# Editing a minibinder against Exosporium protein C

A proline sits in an exposed loop of Exosporium protein C from Paenibacillus, beside an isoleucine and close to several strands. A 92-residue minibinder was modelled against this surface and then edited. All structures and binding changes here were computed, reflecting a model's assessment of each interface, and none was measured.

Target sequence: MTLSIIDFGRSIPNSFTQSTNIPLVAIPSANTLANFGLLTNTGGLVELHVSLGLQATAGSPTVLISLIRDVTEIANTQTTIFTVNALETLSFSFVDANAPAGYHSYTLQASITSNFAFNRASVVGPIVFSGTSLA

Starting binder: DEYRRYYIEYLGKIPFYDKNGELLGILIIYAYYVEDLEDPSEDGYEVHYELIKPDGTKISAELYHNAYSPDYAEFRRKQNEIKQKLLEKLNQ

The binder's first strand ran along the target, making backbone hydrogen bonds to the target's Thr32, Asn35 and Ser105. Its helix lay against the target's Ile27, Pro28 and Val71. Each trial edited the best design so far, called the baseline, and was compared with it.

## Trial 1: E9Q and A31N

The binder's Glu9, in the first strand, grazed the target's Val25, while Ala31 in the second had no steady contact. Scoring the pair suggested much better predicted binding, and both edits entered the baseline.

Both new side chains only brushed Val25. Elsewhere, the binder's Tyr45 settled against Val25 and its Tyr68 against the target's Phe116 and Ala117, while its Arg76 lost a salt bridge to the target's Glu73. Removing a charge near a hydrophobic valine may have helped, but neither edit was tested alone.

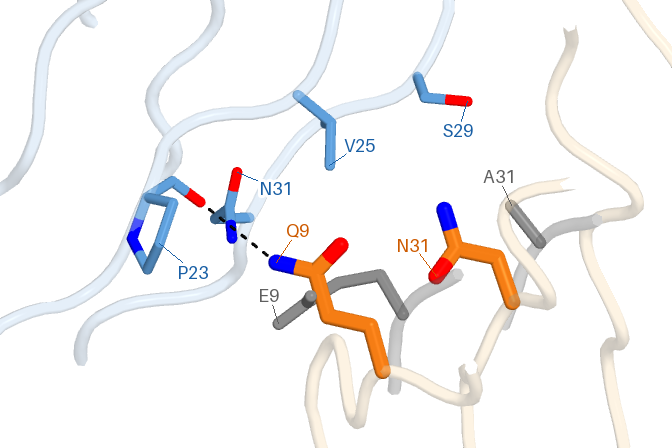
E9Q and A31N near the target's Pro23, Val25, Ser29 and Asn31, with old side chains gray, new ones orange and target residues blue. Here and below, any dashes link polar atoms that lie close in one sampled model; some don't hold up in repeat predictions, and the text doesn't count them.

## Trial 2: D18N and K19R

In the loop after the binder's first strand, Asp18 brushed the target's Tyr103, and Lys19 brushed its Leu39, Gly102 and Tyr103. The pair was predicted to be strongly affinity-reducing and was dropped.

The model could no longer place the binder reliably. Such light contacts do not explain so large a loss.

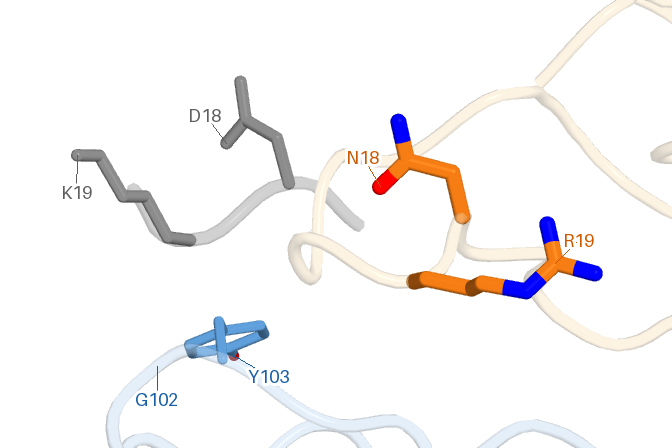
D18N and K19R laid onto the earlier pose, beside the target's Gly102 and Tyr103.

## Trial 3: F16L, K19P and R76F

The binder's Phe16 rested against the target's Asp70 and Val71, Lys19 grazed the area around the target's Tyr103, and helix residue Arg76 had no steady partner. With these edits included, the binder was expected to outbind the baseline, so all three were kept.

Leu16 preserved the old contacts, Pro19 made a backbone-to-backbone hydrogen bond with Tyr103, and Phe76 covered the target's Ile27 and Pro28. The binder's Tyr45 and Tyr68 lost some packing. A stiffer loop and better burial of nonpolar surface were both plausible contributors.

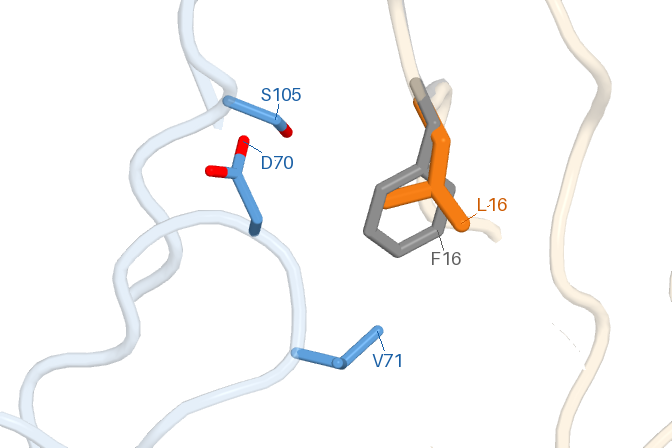
F16L beside the target's Asp70, Val71 and Ser105.

## Trial 4: P70W and F75L

The binder's loop residue Pro70 skimmed the target's Pro28, and helix residue Phe75 pressed against it. Scoring suggested far poorer predicted binding, and the baseline stood.

The binder shifted. Leu75 still met Pro28, but Trp70 only grazed the target's Thr113, and the binder's Tyr72 and Phe76 came off the proline. The changed shapes probably unsettled the aromatic cluster there.

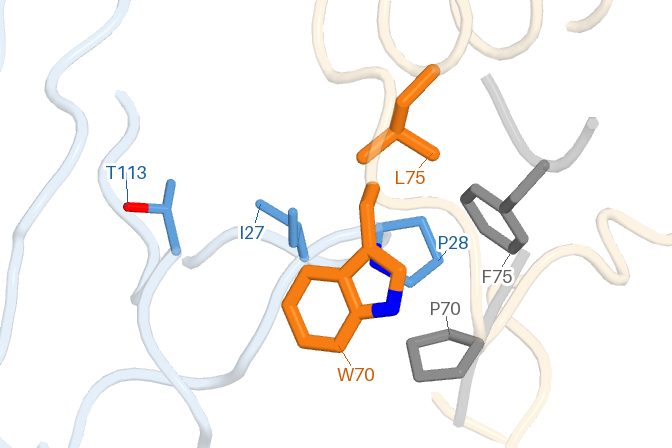
P70W and F75L near the target's Ile27, Pro28 and Thr113, with the old binder laid onto the new pose.

## Trial 5: L11Y and P19E

The binder's Leu11 lay against the target's Val25 and hydrogen-bonded through its backbone to the target's Thr32, while Pro19 bonded to the target's Tyr103. The prediction marked these edits as sharply affinity-reducing, and they were discarded.

No dependable arrangement emerged. Tyrosine may have crowded the strand pairing, or glutamate may have loosened the loop.

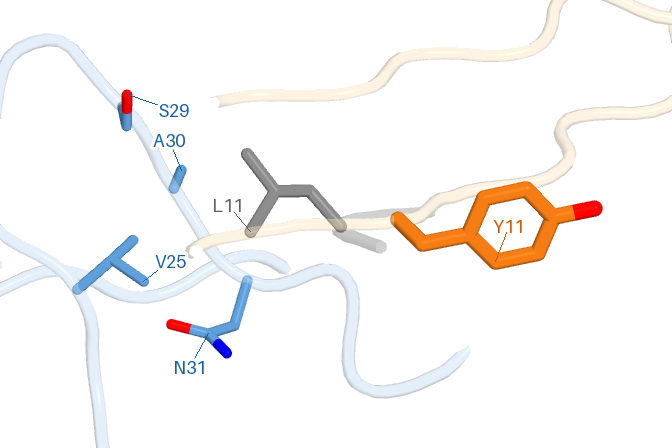
L11Y laid onto the earlier pose, near the target's Val25, Ser29, Ala30 and Asn31.

## Trial 6: Y45V and P70D

Tyr45, in the binder's third strand, lightly touched the target's Phe116, as the binder's Pro70 did the target's Pro28. Carrying these edits, the binder was expected to underperform the baseline, so neither was kept.

Val45 only grazed the target's Ser29, and Asp70 found no steady partner. Giving up two peripheral nonpolar contacts could account for the decline.

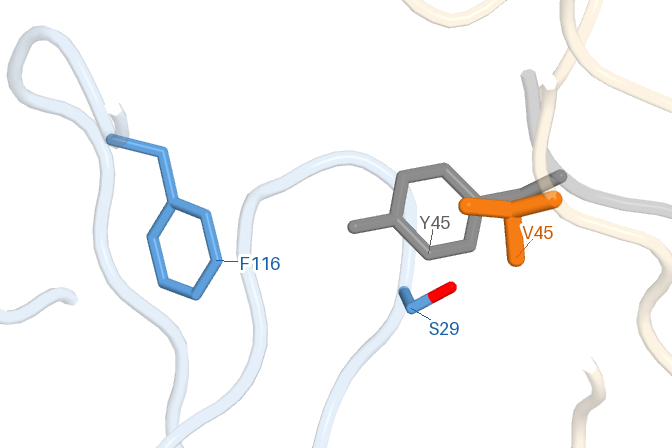
Y45V near the target's Ser29 and Phe116.

## Trial 7: I14D and Y72E

The binder's Ile14 leaned on the target's Thr107, and helix residue Tyr72 covered the target's Ile27 and Pro28. Scoring pointed to much weaker predicted binding, and the edits were set aside.

The binder's position became uncertain. Burying a carboxylate costs it its surrounding water, which probably made acids poor replacements for these packing residues.

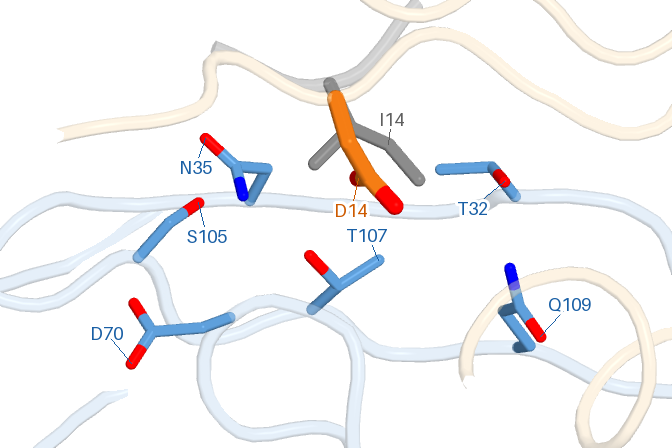
I14D laid onto the earlier pose, near the target's Thr32, Asn35, Asp70, Ser105, Thr107 and Gln109.

## Trial 8: D18R and P19A

The binder's Asp18 brushed the target's Tyr103, to which Pro19 was hydrogen-bonded. The computed verdict was strongly affinity-reducing, leaving the baseline unchanged.

The model found no convincing placement. Reversing a charge while removing proline's restraint may have reshaped the loop.

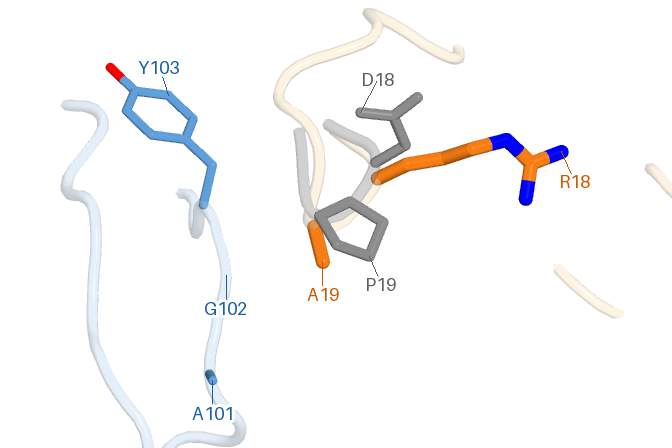
D18R and P19A laid onto the earlier pose, beside the target's Ala101, Gly102 and Tyr103.

## Trial 9: N20Y and L27K

The binder's loop residue Asn20 grazed the target's Tyr103, and Leu27 in the second strand had no steady target contact. With this pair, the binder was predicted to fall far short of the baseline, and both were dropped.

It had no reliable position on the target. The contacts offer little explanation, though lysine might have disturbed the binder's own hydrophobic packing.

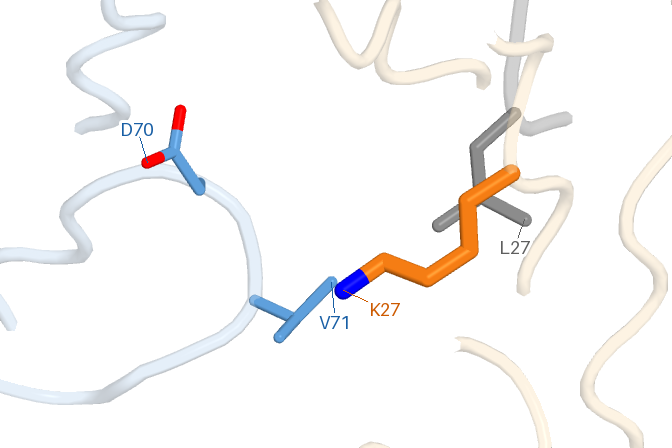
L27K near the target's Asp70 and Val71.

## Trial 10: V47T and K83M

Val47, in the binder's third strand, skimmed the target's Ser29, and helix residue Lys83 lay against the target's Val71. Scoring suggested better predicted binding, and both edits joined the baseline.

The contacts stayed the same, but their chemistry changed. Methionine offered valine a long, uncharged side chain, and threonine put a hydroxyl near serine. Either could have helped.

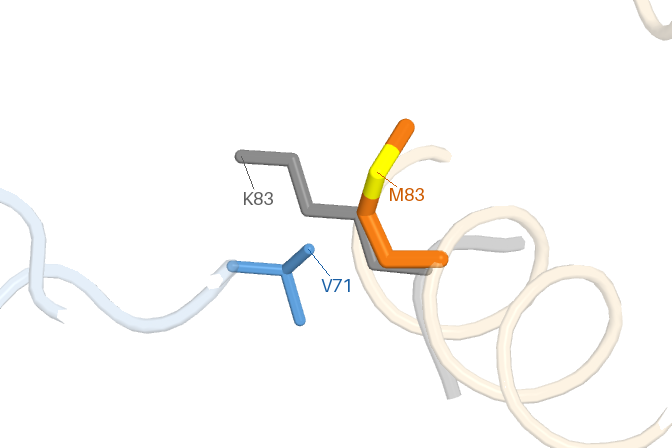
K83M beside the target's Val71.

## Trial 11: L16Q and F76W

The binder's Leu16 sat against the target's Asp70 and Val71, and Phe76 against its Ile27 and Pro28. These edits were predicted to reduce affinity greatly and were not retained.

Gln16 only brushed its partners, Trp76 kept Pro28 but lost Ile27, and the binder's Gln9 lost its packing against the target's Val25. A polar amide and a larger ring apparently fitted these patches less snugly.

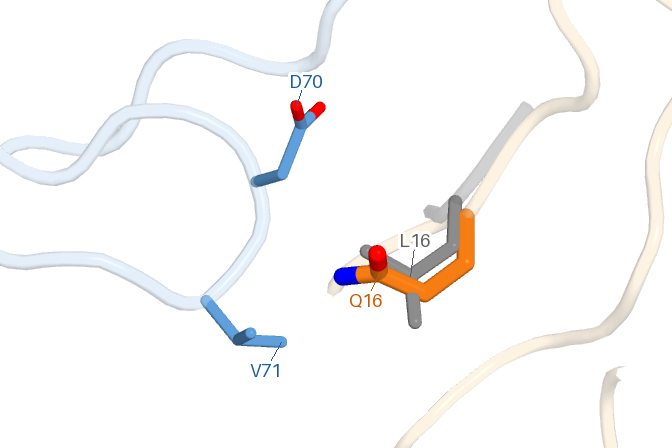
L16Q beside the target's Asp70 and Val71.

## Trial 12: I14E and Y72M

The binder's Ile14 met the target's Thr107, and Tyr72 met its Ile27 and Pro28. With these edits in place, the binder was expected to trail the baseline by far, so they were discarded.

No trustworthy placement was found. As in trial 7, an acid at position 14 came with loss of the ring at 72, so their effects could not be separated.

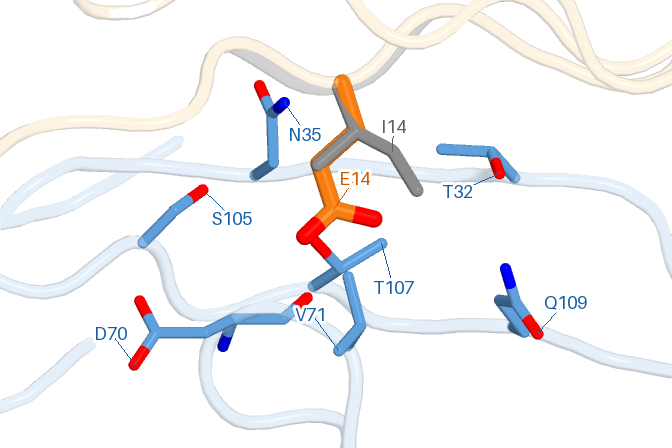
I14E near the target's Thr32, Asn35, Asp70, Val71, Ser105, Thr107 and Gln109.

## Trial 13: L11Y and P19E

This pair returned on a baseline now holding Thr47 and Met83. The binder's Leu11 still engaged the target's Val25 and Thr32, and Pro19 its Tyr103. Scoring again suggested far poorer predicted binding, and the baseline stayed.

The placement was once more unresolved, so the edits kept in trial 10 did not compensate.

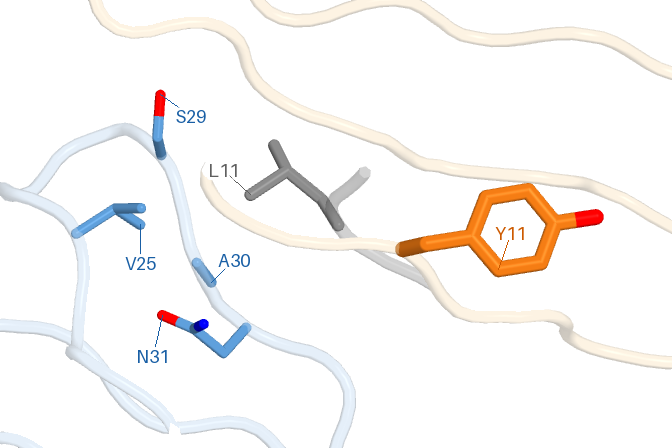
L11Y near the target's Val25, Ser29, Ala30 and Asn31.

## Trial 14: D18E and F75Y

The binder's Asp18 lightly touched the target's Tyr103, and Phe75 rested on the target's Pro28. The prediction was strongly affinity-reducing, and neither edit was kept.

Both new residues held those contacts, but the binder moved, and its Pro70, Tyr72 and Phe76 all lost their packing against Pro28. Even an added hydroxyl may have upset the cluster, although the longer acid could also have been responsible.

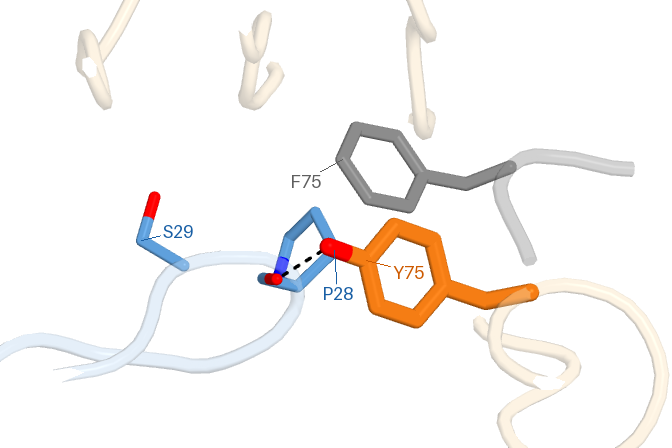
F75Y beside the target's Pro28 and Ser29.

## Trial 15: L11Y and F76R

The binder's Leu11 engaged the target's Val25 and Thr32, while Phe76 covered its Ile27 and Pro28. So edited, the binder was expected to underperform the baseline heavily, and the pair was dropped.

Tyr11 merely grazed the target's Ala30, with the Thr32 hydrogen bonds gone. Arg76 regained its salt bridge to the target's Glu73 and the binder's Pro15 met the target's Asn35, but the binder's Pro70 and Tyr72 left Pro28. The gains apparently could not repay the lost strand pairing and packing.

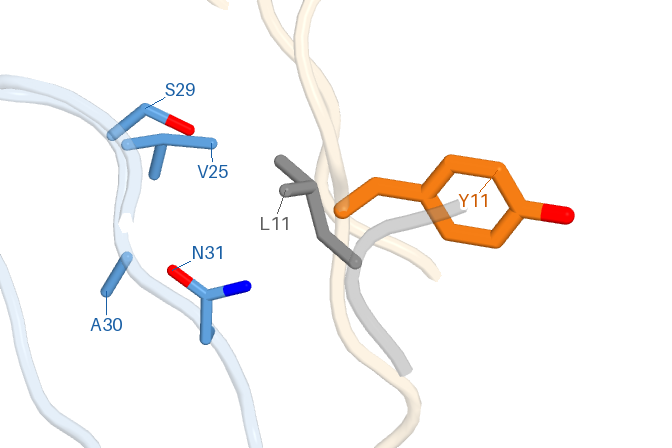
L11Y with the target's Val25, Ser29, Ala30 and Asn31.

## Trial 16: Y72G and F75W

The binder's Tyr72 lay over the target's Ile27 and Pro28, and Phe75 over Pro28. Scoring indicated much poorer predicted binding, so the baseline held.

Trp75 reached both residues, while Gly72 only brushed Ile27. The binder's Tyr45, Thr47 and Tyr68 gained contacts, but its Pro70 and Phe76 came off Pro28 and its Gln9 off the target's Val25. One larger ring seemingly could not replace two, and glycine may also have weakened the helix.

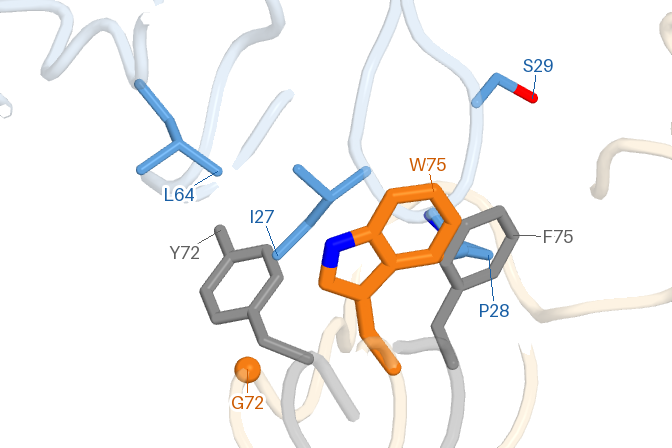
Y72G and F75W near the target's Ile27, Pro28, Ser29 and Leu64, with the old binder laid onto the new pose.

## Trial 17: Q9Y and P19T

By now the binder's Gln9 hydrogen-bonded to the backbone of the target's Pro23 and lay against its Val25. Pro19 bonded to the target's Tyr103. The edits were computed to be strongly affinity-reducing and were set aside.

Tyr9 had no steady contact, and Thr19 only skimmed the target's Ala101, Gly102 and Tyr103. Losing hydrogen bonds at both ends of the strand was a likely cause.

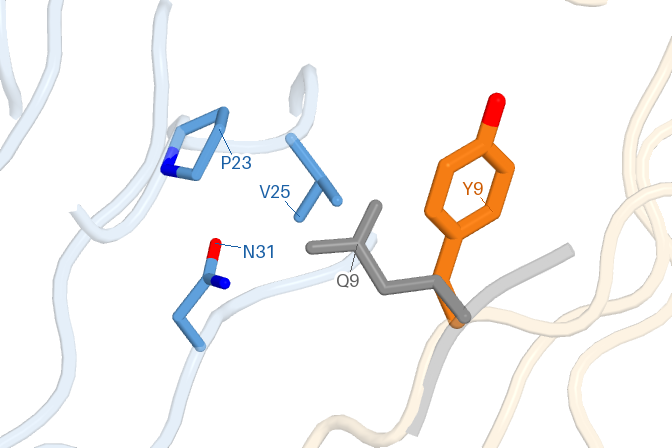
Q9Y near the target's Pro23, Val25 and Asn31.

## Trial 18: K13V, P15M and Y45R

The binder's Lys13 and Tyr45 grazed the target's Thr32 and Phe116 respectively, and Pro15 made a backbone hydrogen bond to the target's Ser105. With all three edits, the binder was predicted to fall well below the baseline, and none was kept.

Val13 still grazed Thr32, Met15 added a backbone bond to the target's Asn35, and Arg45 met its Ala26. Despite further gains nearby, the binder's Pro70, Tyr72 and Phe76 lost their packing against the target's Pro28, which probably mattered more.

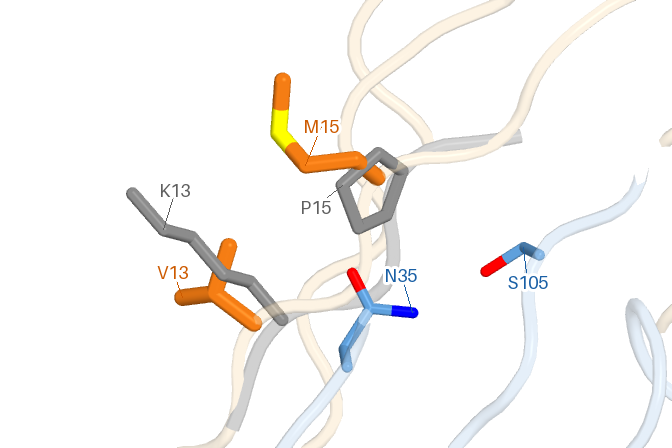
K13V and P15M near the target's Asn35 and Ser105.

## The final design

The best design came from trial 10 and carried E9Q, F16L, K19P, A31N, V47T, R76F and K83M. Its interface was modelled with confidence, and it was predicted to bind far better than the start.

Final binder: DEYRRYYIQYLGKIPLYDPNGELLGILIIYNYYVEDLEDPSEDGYETHYELIKPDGTKISAELYHNAYSPDYAEFFRKQNEIMQKLLEKLNQ

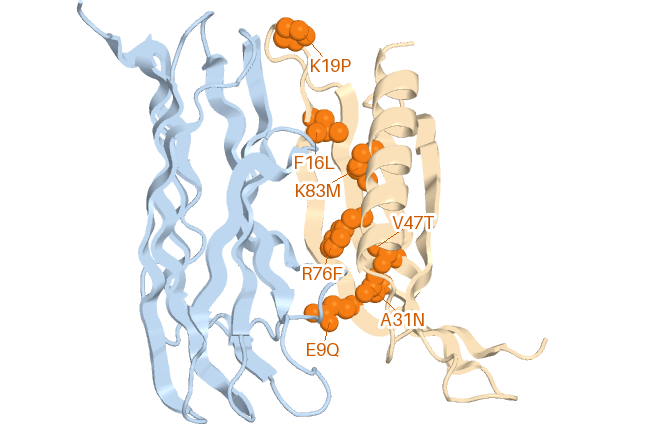
The final complex, with the target pale blue, the binder pale orange and side chains changed from the start as orange spheres.

## What this target wants from a binder

The predictions favored a ring-rich cover for the target's Ile27 and Pro28. The binder's Tyr72, Phe75 and Phe76 supplied it, with His65 and Pro70 also against the proline. At the target's Val71, they favored nonpolar side chains: the binder's Leu16, Met83 and Leu87.

They also favored a closely fitted first strand. The binder's Gln9 bonded to the target's Pro23, Leu11 met Val25 and paired with Thr32, and Ile14 leaned on Thr107. The binder's Pro15, Tyr17 and Pro19 held the target's Ser105 and Tyr103. On the neighboring strand, the binder's Asn31 offered a hydrogen bond to the target's Ser29.

The predictions disfavored variants with tyrosine at binder positions 9 or 11, acids at 14, glutamine at 16, replacements for Asp18 or Pro19, or altered rings around the target's Pro28, even when new contacts appeared elsewhere. Because every trial combined edits, these preferences are inferences from groups of changes.